# Mutating a nanobody against a CdiI immunity protein

The starting design was a 123-residue nanobody modelled against a CdiI immunity protein domain-containing protein from Actinomycetes. Every structure and binding outcome here is a computer prediction, with nothing measured at the bench.

Target sequence: MIRDQVREFVRLGCPLPSEQDNSEEGDEAFDEMERALHAIEKPVTDEEARLLVTCFGDDDCFGLAWTLLHLVESAPSPVVTSRPADDANTWISRLWMRYQNSLAG

Starting nanobody: QVQLQESGGGLVQAGGSLRLSCAASGRTASKIAIGWFRQAPGKEREFVTAISASAGTTNYADSVKGRFTISRDNAKNTAYLQMNSLKPEDTAVYYCAGIRDLWNYEPSDAAYWGQGTQVTVSS

Predicted complex (target, then binder):
């Protein structure tokens, strides 16, 4: 089951916009997307995490990529379960590395 | 780049109120979440509160819930911390910061810091 709050964020902010985009028309869209992301309560389900993990963009998105990463990590099971390619999205590589580090501790 | 400047600190008696301001400037100032941290003498810097860029979401440390209110005015790119019912244990230097995640706020994770403003609460 994917909650309505997760579906709404995906509609608005998948993939997350780049910090390098200078569009002024995007401020209202950015705010709506931010509110939708923040409306998702932790933990997410494994099904939700598999959808959310597809939404990472190219950079930090003013911190929202970290919010998204922490949402994905709140799922009961890890989404990234094998070593990603060297040129994979930085956030996928970060999820992998953080999961590996959690097993070592 | 975003620059942050705090103001409004001072000396106040226990039970009193103060309002701190955090003025943000720079091209992307309207898109960052803003938070407040504080550091008492001999202690580590600790989270107080944060507000999202849209102002739609806030988070408060348990020690200040019900007494402190964060708000922001995006036309001025300024966040405010209203501090009511102040106690001597609220005495600290208060720092505003650019916050990456409202619910995961280690000081090392802050993107930008202000210079700090002293709040002293006398008994």
């Amino acid at each position: 089951m994917i909650r309505d709050q997760v579906r709404e964020f995906v509609r608005l902010g998948c993939p997350l916009p780049s910090e390098q985009d200078n569009s002024e028309e995007g401020d209202e869209a950015f705010d709506e997307m931010e509110r939708a992301l923040h409306a998702i309560e932790k933990p997410v389900t494994d099904e939700e995490a598999r959808l959310l993990v597809t939404c990472f963009g190219d950079d930090d998105c003013f911190g929202l990529a970290w919010t998204l990463l922490h949402l994905v990590e709140s799922a009961p099971s890890p989404v990234v379960t094998s070593r990603p390619a060297d040129d994979a999205n930085t956030w996928i590589s970060r999820l992998w590395m953080r999961y590996q580090n959690s097993l070592a501790g | 780049q975003v620059q942050l400047q705090e103001s409004g600190g001072g000396l106040v008696q226990a039970g009193g109120s103060l309002r701190l301001s955090c003025a943000a400037s720079g091209r992307t100032a309207s898109k960052i979440a803003i938070g407040w941290f504080r550091q008492a003498p001999g202690k580590e810097r600790e989270f107080v509160t944060a507000i999202s860029a849209s102002a739609g979401t806030t988070n408060y440390a348990d020690s200040v819930k019900g007494r402190f209110t964060i708000s922001r005015d995006n036309a001025k790119n300024t966040a405010y911390l209203q501090m009511n019912s102040l106690k001597p244990e609220d005495t600290a230097v208060y720092y505003c910061a650019g916050i990456r995640d409202l619910w995961n706020y280690e000081p090392s994770d802050a993107a930008y810091w202000g210079q700090g403003t002293q709040v002293t609460v006398s008994s």

Residues are numbered sequentially along each chain, without an antibody numbering scheme.

All three binding loops rested on a largely acidic surface. In CDR1, T28 and K31 lay against target F62, while K31 also touched target F30 and formed a salt bridge to D27. In CDR2, A53 and S54 hydrogen-bonded to target E34. In CDR3, R100 leaned on target G63 and W66, and both D101 and N104 hydrogen-bonded to target H70.

Each mutant was built on, and compared with, the best design so far: the incumbent.

## 1. I34M

Swapped into the starting design, I34M boosted predicted binding and was kept. Neither side chain at this CDR1 position made lasting contact with the target, so the contacts leave the gain unexplained.

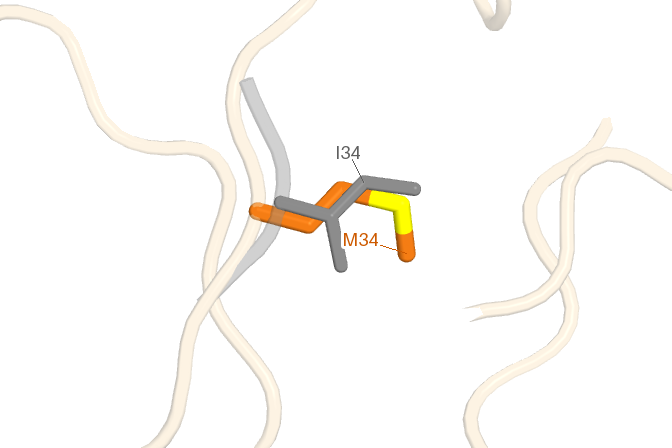
I34M, with the old side chain gray and the new one orange; target residues, blue in other close-ups, are too distant to appear. Dashes in these pictures mark polar contacts in a single prediction; the text goes by what most predictions agree on, which may be fewer bonds.

## 2. S52T and S54R

Consider S52T with S54R, which greatly worsened predicted binding. In CDR2, T52 gained a hydrogen bond to target E34, while R54 traded serine's side-chain bond to that glutamate for a salt bridge with target D31. The larger residues may have strained the loop's fit despite the attractive charge pairing, though neither was tested alone.

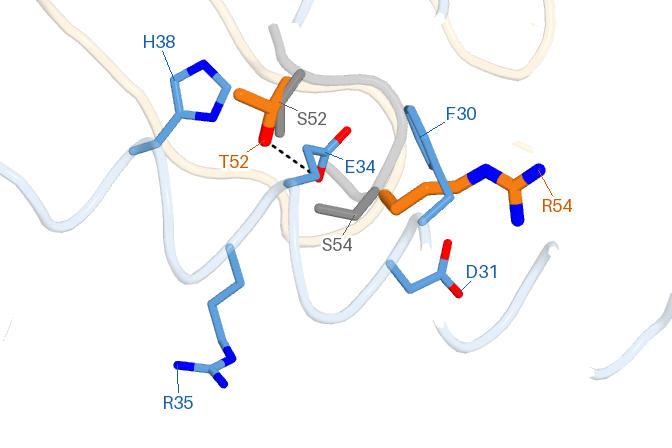
S52T and S54R beside target F30, D31, E34, R35 and H38.

## 3. I99W and D101V

Against the incumbent, the I99W and D101V mutant was predicted to bind far more weakly. In CDR3, I99 had grazed target F62, and D101 had hydrogen-bonded to target H70. The mutant could not be placed reliably, so crowding by tryptophan and loss of that bond are only possible explanations.

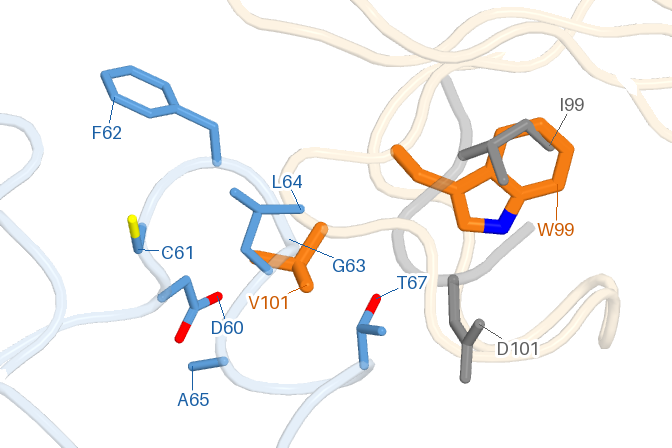
I99W and D101V laid onto the incumbent's pose, near target D60 through A65 and T67.

## 4. I32D

For modelled binding, I32D was very harmful. I32 in CDR1 had no stable target contact, and the mutant's pose was uncertain. A charge may have disrupted the loop's own packing or been repelled by the acidic target.

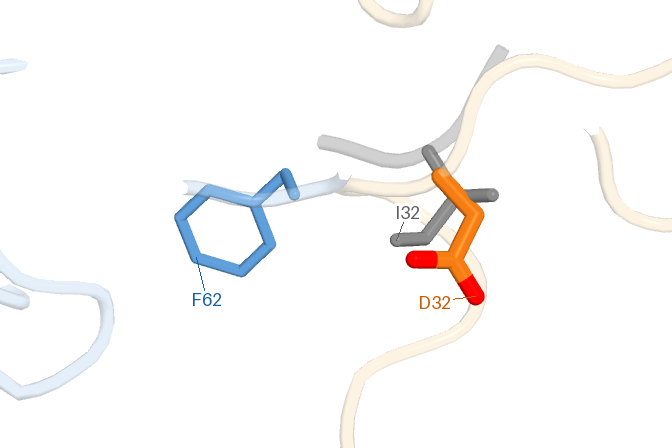
I32D near target F62.

## 5. S54A and D101G

Introduced together, S54A and D101G sharply impaired predicted binding. A54 kept the backbone hydrogen bond to target E34 but lacked the hydroxyl for a second. G101 lost the bond to target H70, and neighbouring R100 let go of target G63, W66 and T67. Glycine may have loosened CDR3, although the pair's effects cannot be separated.

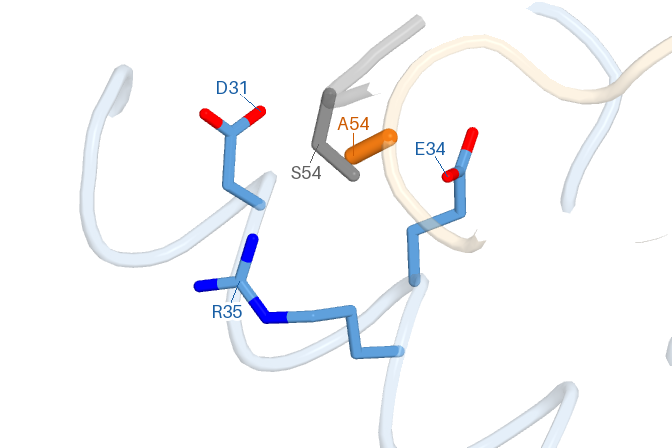
S54A beside target D31, E34 and R35.

## 6. I32V

Take I32V, which left predicted binding about where it was and was not kept. Like isoleucine, valine made no persistent target contact. Set beside the aspartate result, this suggests that hydrophobic character mattered more here than exact size.

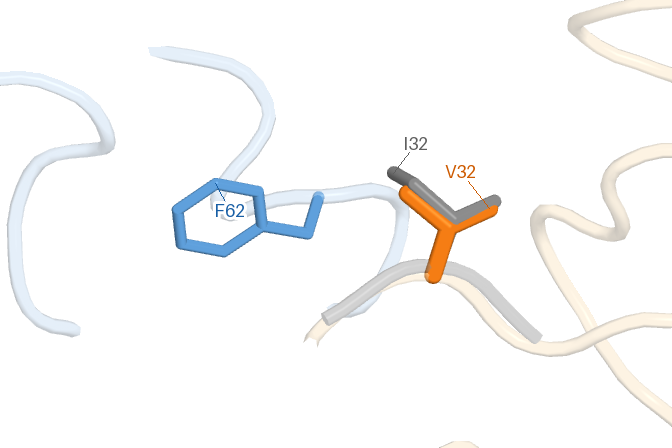
I32V near target F62.

## 7. K31R and S54V

Compared with the incumbent, the K31R and S54V mutant was computed to bind tighter, and it took over. R31 preserved the salt bridge to target D27 and added hydrogen bonds to the target backbone at D21 and S23, as arginine's several donor groups allow. Nearby, binder R27 gained bonds to the same target loop.

V54 kept its backbone bond to target E34 and nestled against F30, D31, E34 and R35 on that helix. Even charged residues have hydrocarbon stems on which a small hydrophobic group can rest.

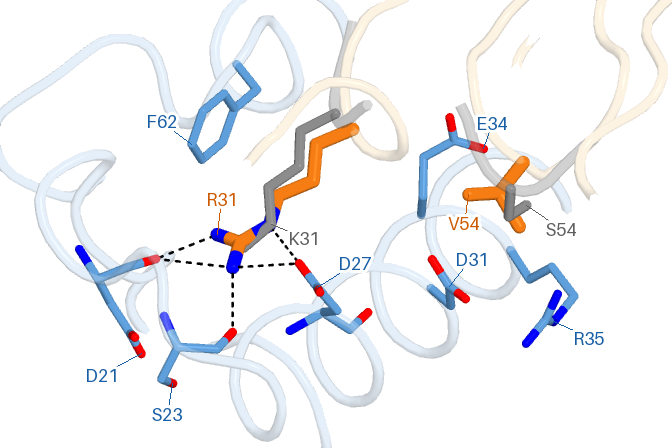
K31R and S54V with target D21, S23, D27, D31, E34, R35 and F62.

## 8. A33Y

For predicted binding, A33Y was of little consequence, and the incumbent stayed. Where alanine in CDR1 had made no firm contact, tyrosine hydrogen-bonded to target E34 and H38. Binder V54 meanwhile lost touch with target F30, which may have offset the new bonds.

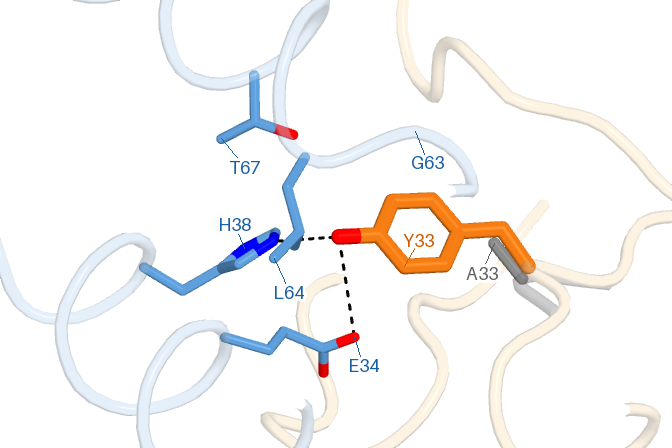
A33Y among target E34, H38, G63, L64 and T67.

## 9. V54S

Put into the incumbent, V54S impaired modelled binding. Serine restored the side-chain hydrogen bond to target E34 but gave up packing against F30, D31 and E34, and binder A55 lost its hold on target E34 and H38. This reversal isolated valine's contribution: its snug fit appeared to be worth more than the hydroxyl's bond.

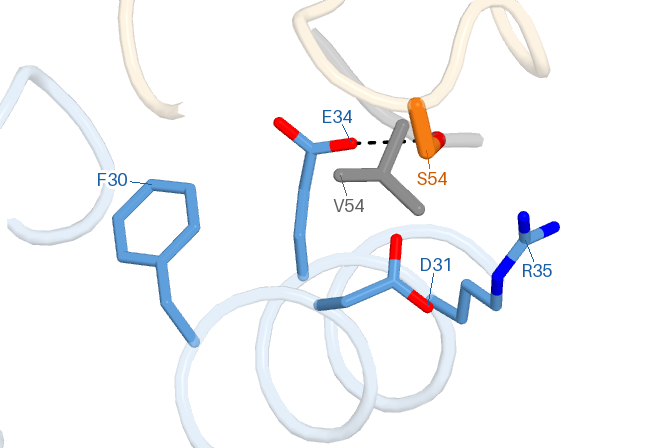
V54S beside target F30, D31, E34 and R35.

## 10. D101T

Consider D101T, which made predicted binding much worse. Threonine still touched target W66 but lost both the packing and the hydrogen bond with H70. Aspartate's carboxylate probably suited that histidine particularly well, consistent with the two earlier mutants that removed it.

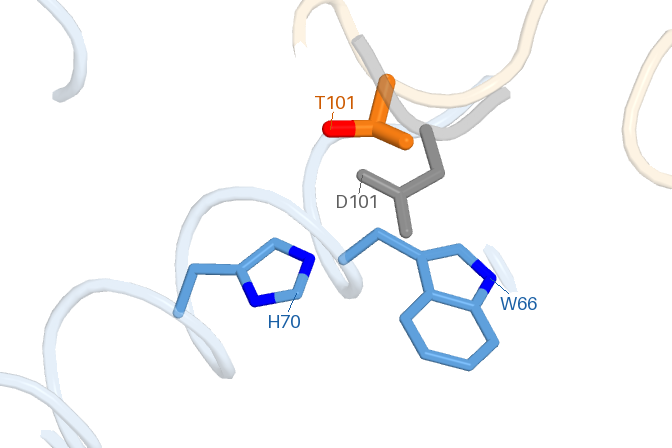
D101T beside target W66 and H70.

## 11. S52L and W103N

Set against the incumbent, the S52L and W103N mutant was expected to bind far more weakly. N103 in CDR3 still touched target H70, as tryptophan had. L52 pressed on target H38, which serine had only brushed, while binder A53 lost its bond to target E34, and binder V54 and A55 lost some packing. Leucine may therefore have pushed CDR2 out of place.

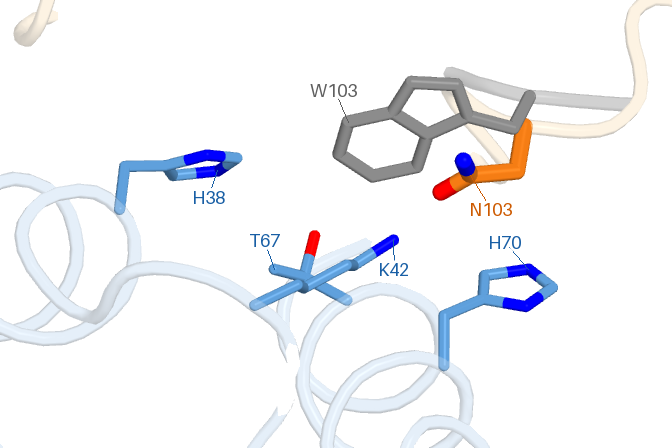
W103N near target H38, K42, T67 and H70.

## 12. S52K and R100N

For computed binding, S52K with R100N was severely harmful. In the incumbent, R100 formed salt bridges with target E19 and D60, which neutral asparagine cannot make, and lysine may have crowded CDR2. With no dependable pose for the mutant, both ideas remain conjecture.

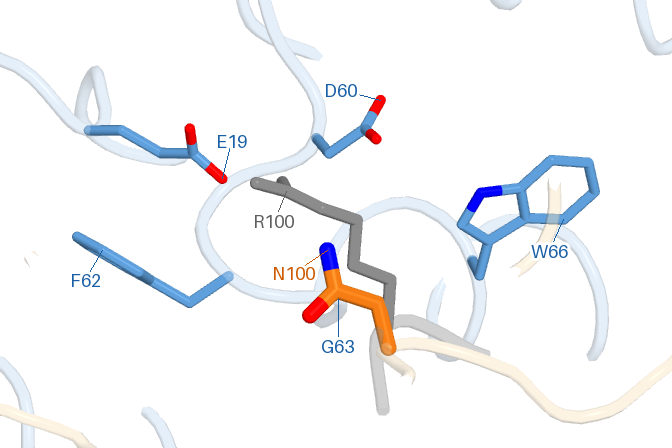
R100N near target E19, D60, F62, G63 and W66.

## 13. S30R, A33Y and D109N

Swapped in together, S30R, A33Y and D109N boosted predicted binding, and all three were carried forward. S30 in CDR1 had only skimmed target D27, whereas R30 formed salt bridges with both D27 and D31. Y33 lay against target E34, H38 and G63, hydrogen-bonding to the histidine. Position 109 in CDR3 had no sustained contact before or after.

Since A33Y alone had changed little, R30 is a plausible source of the gain, but it was never isolated. Removing a negative charge through D109N could also have helped against an acidic target.

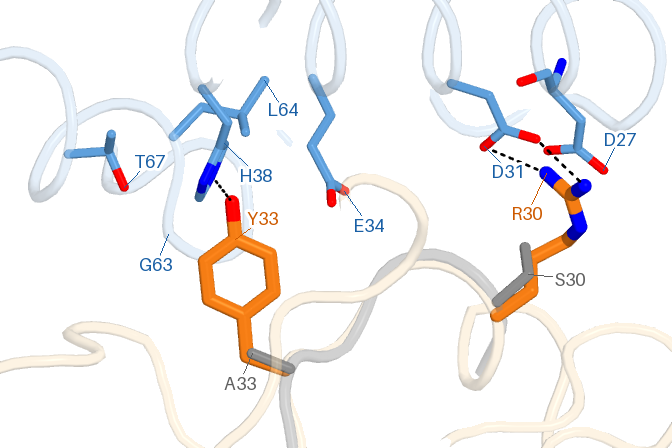
S30R and A33Y with target D27, D31, E34, H38, G63, L64 and T67.

## 14. A53G and A55I

Take A53G with A55I, which worsened modelled binding by a wide margin. G53 retained its backbone bond to target E34. I55 lost its own bond to that glutamate and rested on target R35 and H38, while binder V54 lost contact with R35. Isoleucine's bulk, glycine's flexibility or both may have unsettled CDR2.

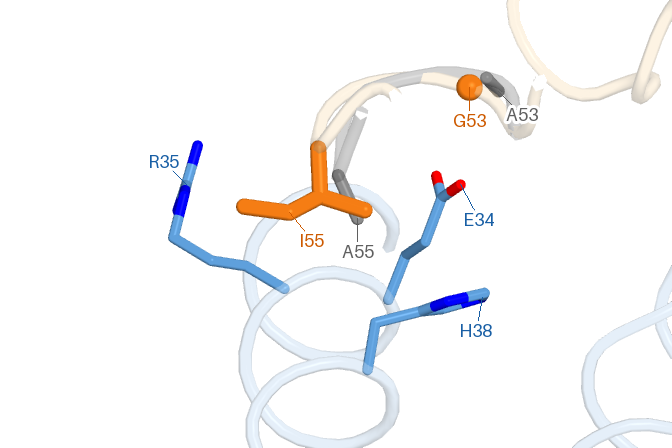
A53G and A55I beside target E34, R35 and H38.

## 15. A53P and L102N

Versus the incumbent, the A53P and L102N mutant was predicted to bind much more weakly. Proline has no backbone NH, and P53 touched target F30 and E34 without alanine's hydrogen bond. In CDR3, N102 exchanged leucine's glancing contact with target H38 for a bond to T67. That apparently could not make up for the losses, which included binder R31's bond to target S23.

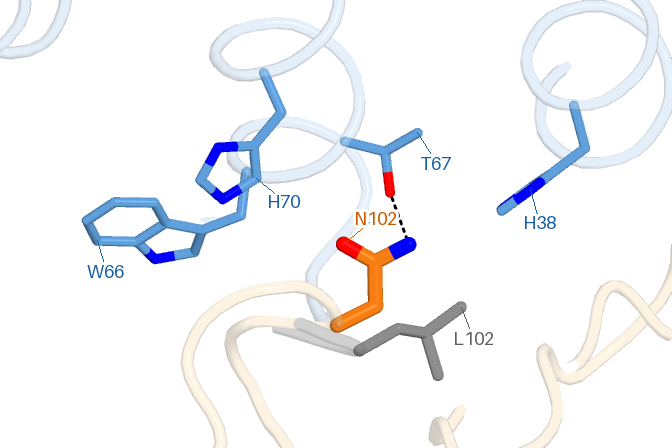
L102N near target H38, W66, T67 and H70.

## 16. W103E

For predicted binding, W103E made little difference and was not adopted. Glutamate kept the contact with target H70 and added a salt bridge to K42. A large aromatic ring seemed dispensable here, which casts more suspicion on S52L in mutant 11.

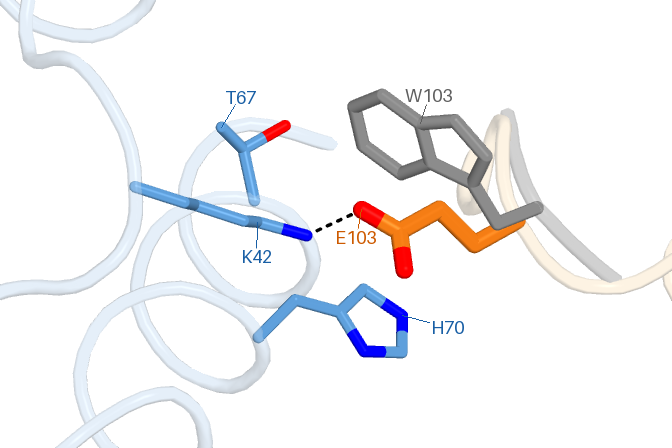
W103E beside target K42, T67 and H70.

## The resulting design

Mutant 13 was the best overall, carrying S30R, K31R, A33Y, I34M, S54V and D109N. Its predicted binding was far better than the starting design's, and its interface was modelled with confidence.

Final nanobody: QVQLQESGGGLVQAGGSLRLSCAASGRTARRIYMGWFRQAPGKEREFVTAISAVAGTTNYADSVKGRFTISRDNAKNTAYLQMNSLKPEDTAVYYCAGIRDLWNYEPSNAAYWGQGTQVTVSS

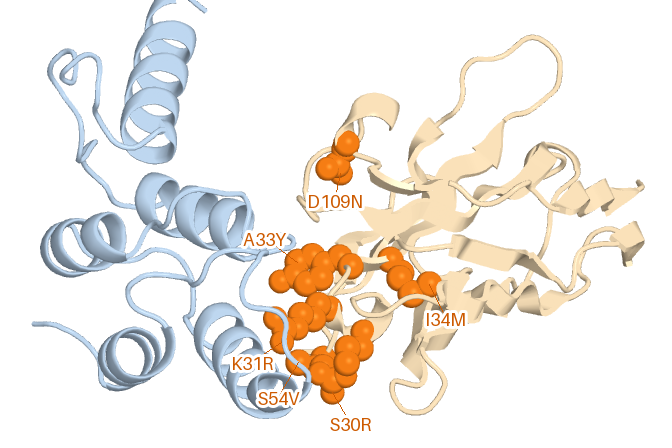
The whole final complex, with the target pale blue, the nanobody pale orange and the mutated side chains as orange spheres.

## What this target wants

The predictions favored an arginine-rich CDR1, with binder R27, R30 and R31 converging on target D27 and also reaching D31 and the target backbone from D21 to S23. Away from direct contact, they preferred a hydrophobic residue to aspartate at binder position 32, and methionine to isoleucine at 34.

In CDR2, they favored compact side chains that let S52 and the backbone of positions 53 to 55 hydrogen-bond to target E34, with valine at 54 for packing. In CDR3, they favored D101 against target H70 and, less directly tested, R100 against target E19 and D60. Binder position 103 tolerated glutamate.

The clearest predicted mistakes were replacing D101 and putting aspartate at 32. Paired mutations also argued against removing R100, putting proline at 53, or adding bulk at 52, 55 or, beyond valine, at 54.